The target is cytochrome c556.

Target sequence: MRFTSILAVAATAVITVTALQYSAPATADAFADAEDAVKYRQSAFSLIRENFGHMAGMVRGEIEFDAESFQKRAEALKHLSYIPFDGFSGAGHGVTENSDALPSIWENWGDFSEKSEAFNKAAHELATASQSGDLRSIRPKFMATARTCQQCHEGYRAD

Starting binder sequence: MSKLTAEELQDKMDEFLDAGSSKEALSYLAEIKDNVSDDAKFDHADFAGLFKFNASGEDFFTF

Structure prediction before any mutation:
């Protein structure tokens, strides 16, 4: 019985060595340089802005409300809400050149991170509320999400 | 009563929202800014934010 246990340990060790190679930190810095990091976060915010702006039109009654279209955009926003923030670390850390980002982001990284998490949470709750297809129940969650955008812009974006 | 309650504000905003009248809603919110009850002040700010939210070039400008 002890001989089979030794062979199993050896096979496990080979698998773990392969897993360690696969998990090498190839993603520790996702960007080649500062320019790529800035382009990444700006592109992600452009997508956020387009989707959230269209949803704002529906919430305001300027665009005819379509529950399916709103749900798709809210789901997209939920996932987009995490994406731009990688562009503020690594090669994008401290980079304000050709950007409206203020140095205060990195001076107050804890607070900036808390505000990004508030946005992520609000976007999640909006996506959940959007499943009802009921604009009256959706509006409070939309307005809460919009508030998180403004709070971050007031402290961390150049006018 | 001279001051607008939270319920009265919500009813008025529902009229603007149903009509899709964002410009008129903003004008109304500006007009009543100093004439809302304490229980309506948070809602007033929220509605103003909703109708001011703009996908314009300024908001598009980069982070």
């Amino acid at each position: 019985m002890r001989f089979t246990s030794i062979l199993a340990v050896a096979a496990t060790a080979v698998i773990t060595v392969t897993a360690l190679q696969y998990s090498a930190p190839a993603t520790a810095d996702a960007f080649a340089d500062a320019e790529d990091a800035v382009k990444y976060r700006q592109s992600a915010f452009s997508l956020i802005r387009e989707n959230f702006g269209h949803m704002a039109g529906m919430v305001r009654g300027e665009i005819e409300f379509d529950a399916e279209s709103f749900q798709k955009r809210a789901e997209a926003l939920k996932h987009l809400s995490y994406i731009p923030f990688d562009g503020f670390s690594g090669a994008g850390h401290g980079v304000t050149e050709n950007s409206d980002a203020l140095p205060s982001i990195w001076e107050n990284w804890g607070d900036f991170s808390e505000k990004s998490e508030a946005f992520n949470k609000a976007a999640h709750e909006l996506a959940t509320a959007s499943q009802s297809g009921d604009l009256r129940s959706i509006r409070p969650k939309f307005m809460a999400t919009a508030r998180t955008c403004q709070q971050c812009h007031e402290g961390y974006r150049a006018d | 009563m001279s001051k607008l309650t939270a319920e009265e504000l919500q009813d008025k905003m529902d009229e603007f929202l149903d009509a899709g009248s964002s410009k008129e809603a903003l004008s109304y919110l500006a007009e009543i800014k100093d004439n809302v009850s304490d229980d309506a002040k948070f809602d007033h700010a929220d509605f103003a934010g909703l109708f001011k939210f703009n996908a314009s070039g300024e908001d598009f400008f980069t982070f």

All structures here are computed, and each binding outcome comes from a predicted interface score rather than a measurement.

Trial 1 combines F51L in binder helix 3 with F60M and F61A in helix 4, and the set is predicted to be advantageous. The starting binder has no reliable placement on the target, so the three phenylalanines offer no contacts for comparison. In the variant, Met60 lies against target Phe45, Ile48, Arg49 and His153, Ala61 rests on target Ser46, and Leu51 grazes target Arg60. A flexible methionine beside a small alanine may fit this helical surface better than two rigid rings, although no single change can be credited. The variant becomes the template, the design on which further changes are made.

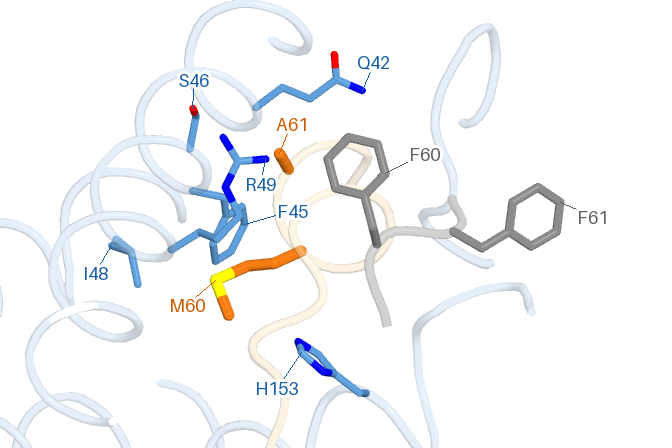
F60M and F61A near target Phe45, Ser46, Ile48, Arg49 and His153, with the old binder laid onto the new pose, old side chains gray, new ones orange and target residues blue. Each close-up shows one of several predicted models, with close polar atoms joined by dashes; the text follows the consensus of the predictions, so the two can differ.

Trial 2 pairs D46Q in helix 3 with F63L at the binder's C-terminus, and is inferior by the score. In the template, Asp46 forms a salt bridge with target Arg147 and touches target Met143. Phe63 sits among target Phe45, Phe88, Ala101, Ile105, Cys152, Tyr156 and Arg157, while its backbone hydrogen-bonds to target Arg41 and Ser99. The variant cannot be placed with confidence. Loss of the charge, the ring or both could be responsible, and neither change is kept.

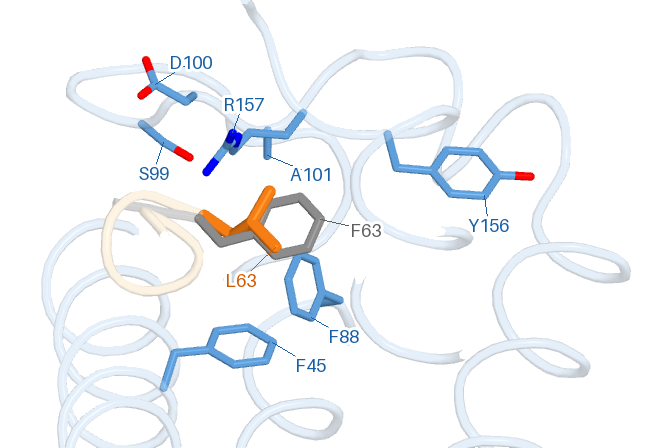
F63L among target Phe45, Phe88, Ala101, Tyr156 and Arg157.

In trial 3, A55N in the loop between binder helices 3 and 4 is predicted to be tolerated, with no clear gain. Ala55 only brushes target Arg49 and Gly53, and Asn55 retains just the marginal contact with Gly53. Binder Leu51 settles more closely on target Arg60, without evident benefit. The new amide appears to find no hydrogen-bonding partner, and the template keeps alanine.

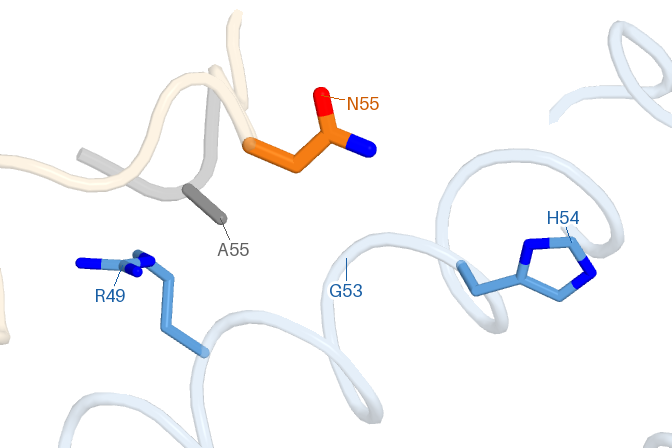
A55N beside target Arg49, Gly53 and His54.

Trial 4 introduces L50I in helix 3 and D59R in helix 4, which together are predicted to be severely damaging. Leu50 contacts target Val59, Arg60, Phe142 and Met143, and its backbone hydrogen-bonds to that arginine. Asp59 lies near the like charge of target Asp100, so reversing its charge might be expected to help, yet the variant has no dependable bound arrangement. Isoleucine branches next to the backbone and may crowd a close approach, but the incoming arginine could also be at fault. Both changes are dropped.

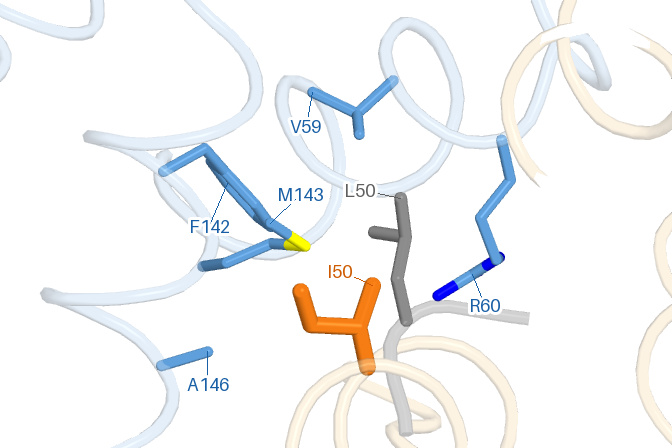
L50I facing target Val59, Arg60, Phe142 and Met143.

Trial 5 tests D46Q alone, and the result is inferior by the score. Glutamine is longer than aspartate and uncharged, so it cannot reproduce the salt bridge with target Arg147, and the binder's position again becomes uncertain. This suggests that the charge pair helps locate helix 3, and Asp46 stays. Because D46Q is enough to give a setback like that of trial 2, the effect of F63L remains unresolved.

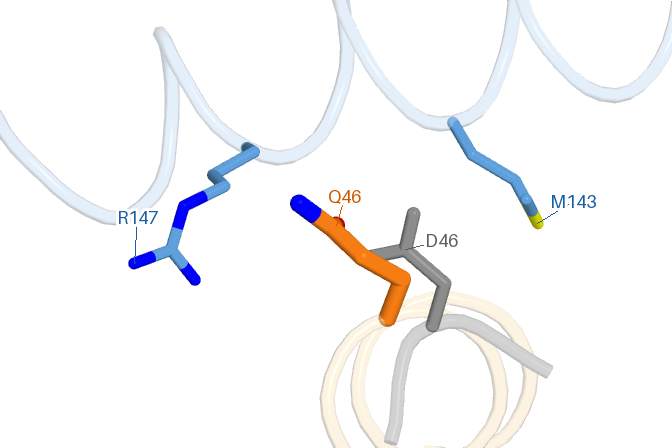
D46Q next to target Met143 and Arg147.

D14Q in helix 1 and D46W in helix 3 make up trial 6 and are predicted to be damaging. Asp14 normally pairs with target Arg139 and leans on target Arg136, while Asp46 pairs with target Arg147. The variant removes both acids from this positively charged face and yields no trustworthy complex. Tryptophan could in principle cover target Met143, but nothing indicates that it compensates. The template is unchanged.

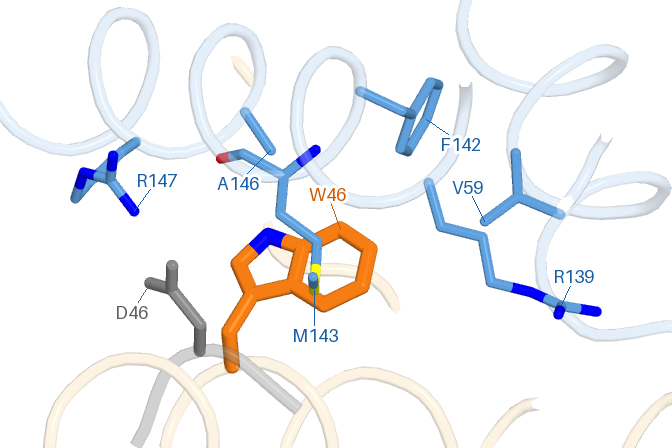
D46W near target Arg139, Phe142, Met143 and Arg147, with the variant laid onto the earlier design's pose.

Trial 7, with D43L in helix 3 and A55Y in the following loop, is superior by the score. Asp43 has no persistent partner, and Leu43 makes only a glancing contact with target Met143. Tyr55 packs against target Phe52 and Ala56, where binder Phe53 gives up its contacts. Binder Leu51 also closes on target Arg60, while binder Met60 loses target Phe45. The tyrosine ring plausibly covers nonpolar surface beyond the reach of alanine or asparagine, though its effect is not separated from that of Leu43. Both changes enter the template.

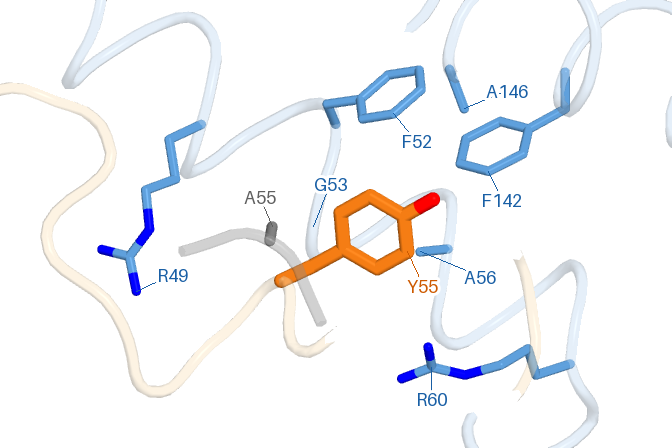
A55Y with target Arg49, Phe52, Gly53, Ala56 and Arg60.

In trial 8, L51E in helix 3 and G57E in the loop before helix 4 give a variant that is far inferior by the score. Leu51 rests against target Arg60, whereas Glu51 holds no lasting contact despite its complementary charge. Position 57 trades a faint contact with target Arg49 for an equally faint one with target Arg157. Elsewhere, binder Gln10 and Phe53 gain packing on target Arg136 and Phe52, respectively. Neither new acid forms a salt bridge that might offset the lost leucine, and the pair is discarded.

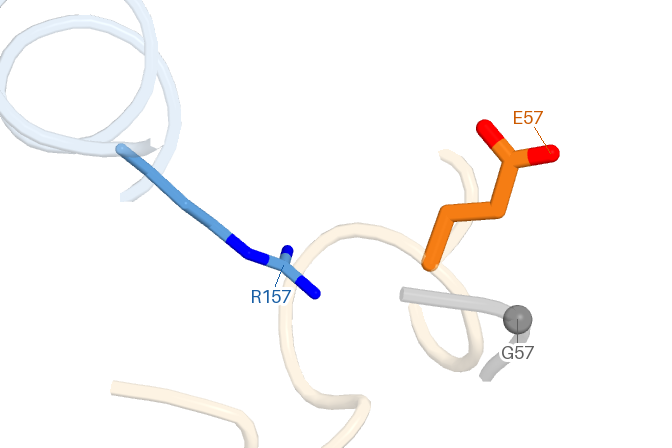
G57E near target Arg157, with the old binder laid onto the new pose.

Trial 9 brings together L17W in helix 1, L51Q and F63M, and is predicted to be damaging. Trp17 keeps the leucine's contacts with target Arg60 and Arg139 and adds target Val59 and Met143. It may intrude on helix 3, since binder Leu50 loses its packing on target Val59 and Arg60, and binder Asp46 loses target Met143. Gln51 scarcely reaches Arg60. Met63 preserves the backbone hydrogen bonds but, unlike phenylalanine, misses target Ala101, Ile105 and Cys152. Any of these losses could contribute, and none of the changes is retained.

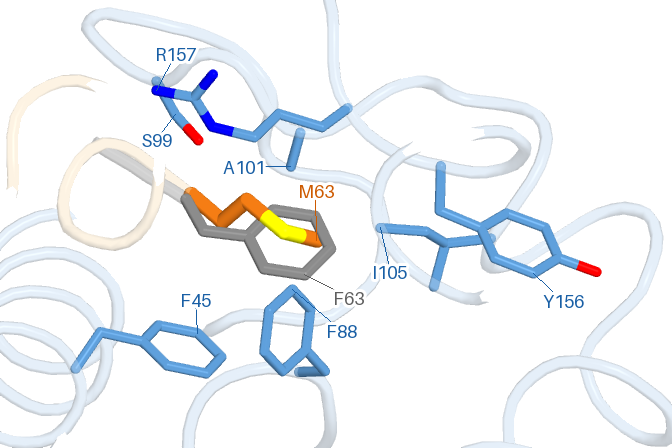
F63M among target Phe45, Phe88, Ala101, Ile105 and Tyr156.

Trial 10, E7F in helix 1 with E58Q in helix 4, is neutral by the score. Position 7 has no stable contact with the target as either residue, so the added ring has nothing there to cover. The backbone hydrogen bond from Glu58 to target Arg49 gives way to light contacts between Gln58 and target Arg49 and Arg157. That bond therefore seems dispensable, and the template stays as it is.

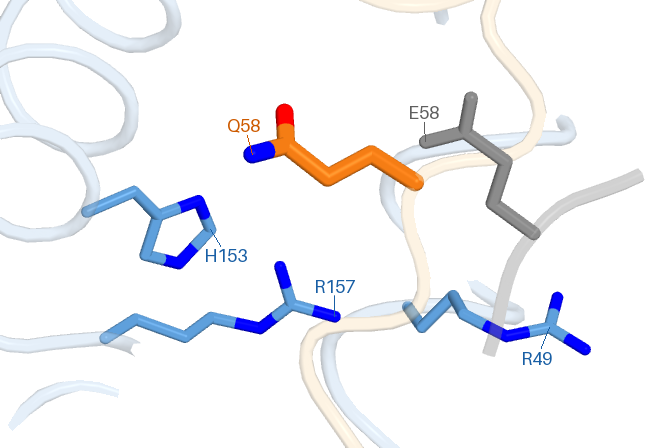
E58Q beside target Arg49, His153 and Arg157.

Trial 11 isolates L51Q, which is predicted to be damaging. The leucine's packing against target Arg60 dwindles to a slight touch, with no other contact gained or lost. Arginine has a hydrocarbon stem beneath its charged tip, and a nonpolar side chain probably suits this site better than an amide does. Leu51 is kept. This change could also account for trial 9, leaving the individual effects of L17W and F63M uncertain.

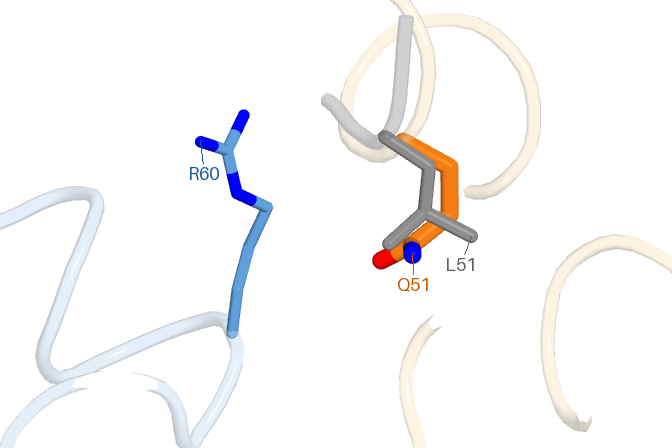
L51Q next to target Arg60.

Trial 12 couples L51E with T62Y in helix 4 and is markedly inferior by the score. Glu51 again loses target Arg60, and binder Leu50 separates from target Val59 and Phe142, although binder Phe53 gains target Phe52 and Cys149. Tyr62 keeps the backbone hydrogen bonds to target Gln42 and Asp100, but replaces the threonine's side-chain bond to Asp100 with one to the backbone of target Asn98. The large setback shared with trial 8 points toward Glu51, though that change is not tested alone. The template stands.

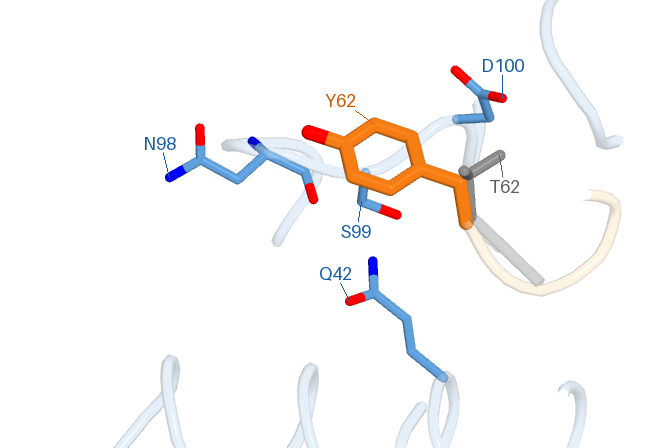
T62Y with target Gln42, Asn98, Ser99 and Asp100.

S22Q in helix 2 and L50V in helix 3, tested in trial 13, are predicted to be strongly damaging. Ser22 barely reaches target Arg60 and Glu62, whereas Gln22 packs against both and hydrogen-bonds to the arginine's backbone. Val50 keeps its own backbone bond and its contacts with target Arg60 and Met143, but loses target Val59 and Phe142. Valine shares isoleucine's branching next to the backbone, so this shape may be unwelcome at position 50, although a cost from Gln22 cannot be excluded. Neither change is carried forward.

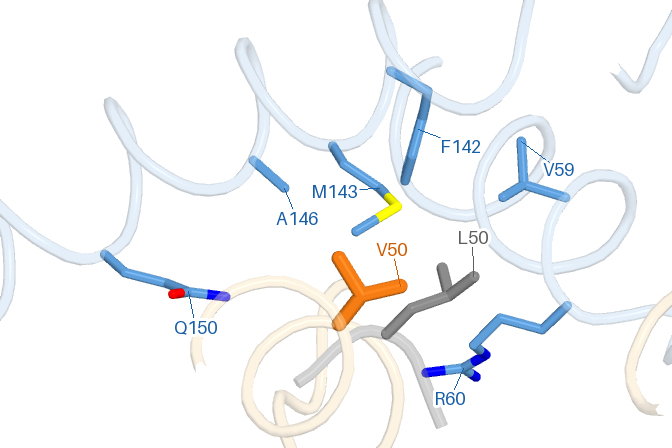
L50V facing target Val59, Arg60, Phe142 and Met143.

Trial 14 applies E58D and F63D, and the variant is inferior by the score. Asp58 lacks the backbone bond to target Arg49, a loss tolerated in trial 10. Asp63 forms a salt bridge with target Arg41 and hydrogen bonds with target Gln42 and Ser99, but abandons the largely nonpolar pocket that holds the phenylalanine. Nearby, binder Ala61 leaves target Ser46, and binder Thr62 loses its backbone bonds to target Gln42 and Asp100. The new polar contacts appear to be a poor exchange for a buried ring, so the template is retained.

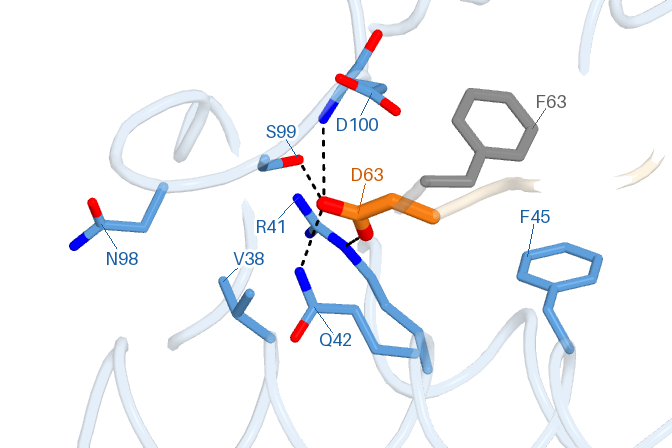
F63D near target Arg41, Gln42, Phe45 and Ser99.

For trial 15, the combination of D46T, T62H and F63M is predicted to be highly damaging. It removes the acid that pairs with target Arg147, the hydroxyl that bonds to target Asp100 and the ring that sits by target Phe45, Phe88 and Tyr156. No reliable placement remains from which to read new contacts. Disturbing helix 3 and the C-terminus together may leave too little to orient the binder, and all three changes are set aside.

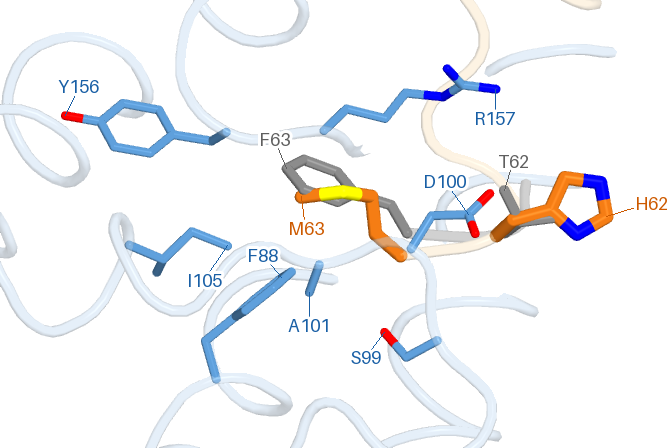
F63M and T62H with target Phe88, Ser99, Asp100, Tyr156 and Arg157.

Trial 16 makes the single change L50G in helix 3, and is far superior by the score. Glycine gives up the leucine's packing on target Val59, Arg60, Phe142 and Met143 while keeping the backbone hydrogen bond to Arg60. In binder helix 1, Gln10 now packs against target Arg136 and Pro140, and Leu17 forms a backbone-to-backbone hydrogen bond with target Gly61. Although glycine usually destabilizes helices, removing the side chain may let the binder seat more closely. On this reading, any penalty from isoleucine or valine would come from crowding rather than lost packing. The change is kept.

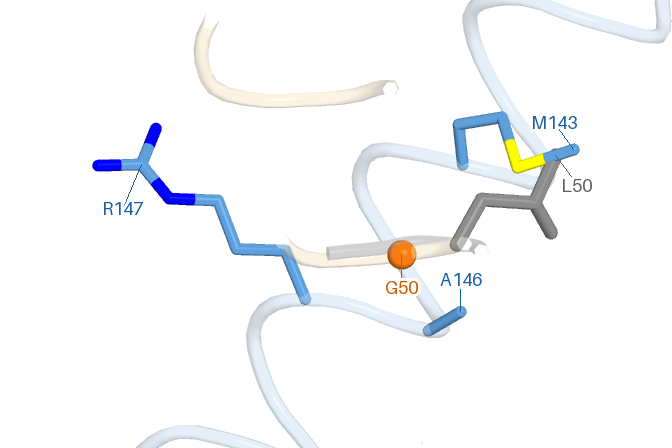
L50G near target Met143, Ala146 and Arg147, with the old binder laid onto the new pose.

The best design of the series is the trial 16 variant, which carries D43L, L50G, F51L, A55Y, F60M and F61A. It is far superior to the starting binder by the score, and its interface is predicted with confidence.

Final binder sequence: MSKLTAEELQDKMDEFLDAGSSKEALSYLAEIKDNVSDDAKFLHADFAGGLKFNYSGEDMATF

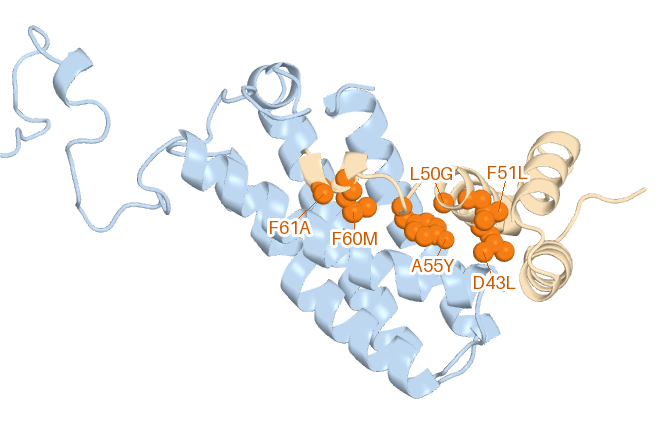
The whole final complex, with the target pale blue, the binder pale orange and the side chains that differ from the start as orange spheres.

Against this target, the predictions favor acids facing the arginine-rich helix. Binder Asp11, Asp14 and Asp18 pair with target Arg136 or Arg139, and binder Asp46, whose value is supported by a single change, pairs with target Arg147. Near target Arg60, they favor glycine at binder position 50 and a nonpolar leucine at 51, each also supported by a single change. The best design adds aromatic packing, from binder Phe47 on target Pro140 and Met143 and from binder Phe53 and Tyr55 around target Phe52. At the binder's C-terminal end, where the evidence comes from combined changes, the preferred pattern is a flexible Met60, a small Ala61, a hydrogen-bonding Thr62 and a pocket-filling Phe63. The predictions argue against removing the charge at binder position 46 or placing a polar or acidic residue at 51 and, less certainly, against valine or isoleucine at 50 and loss of the ring at 63.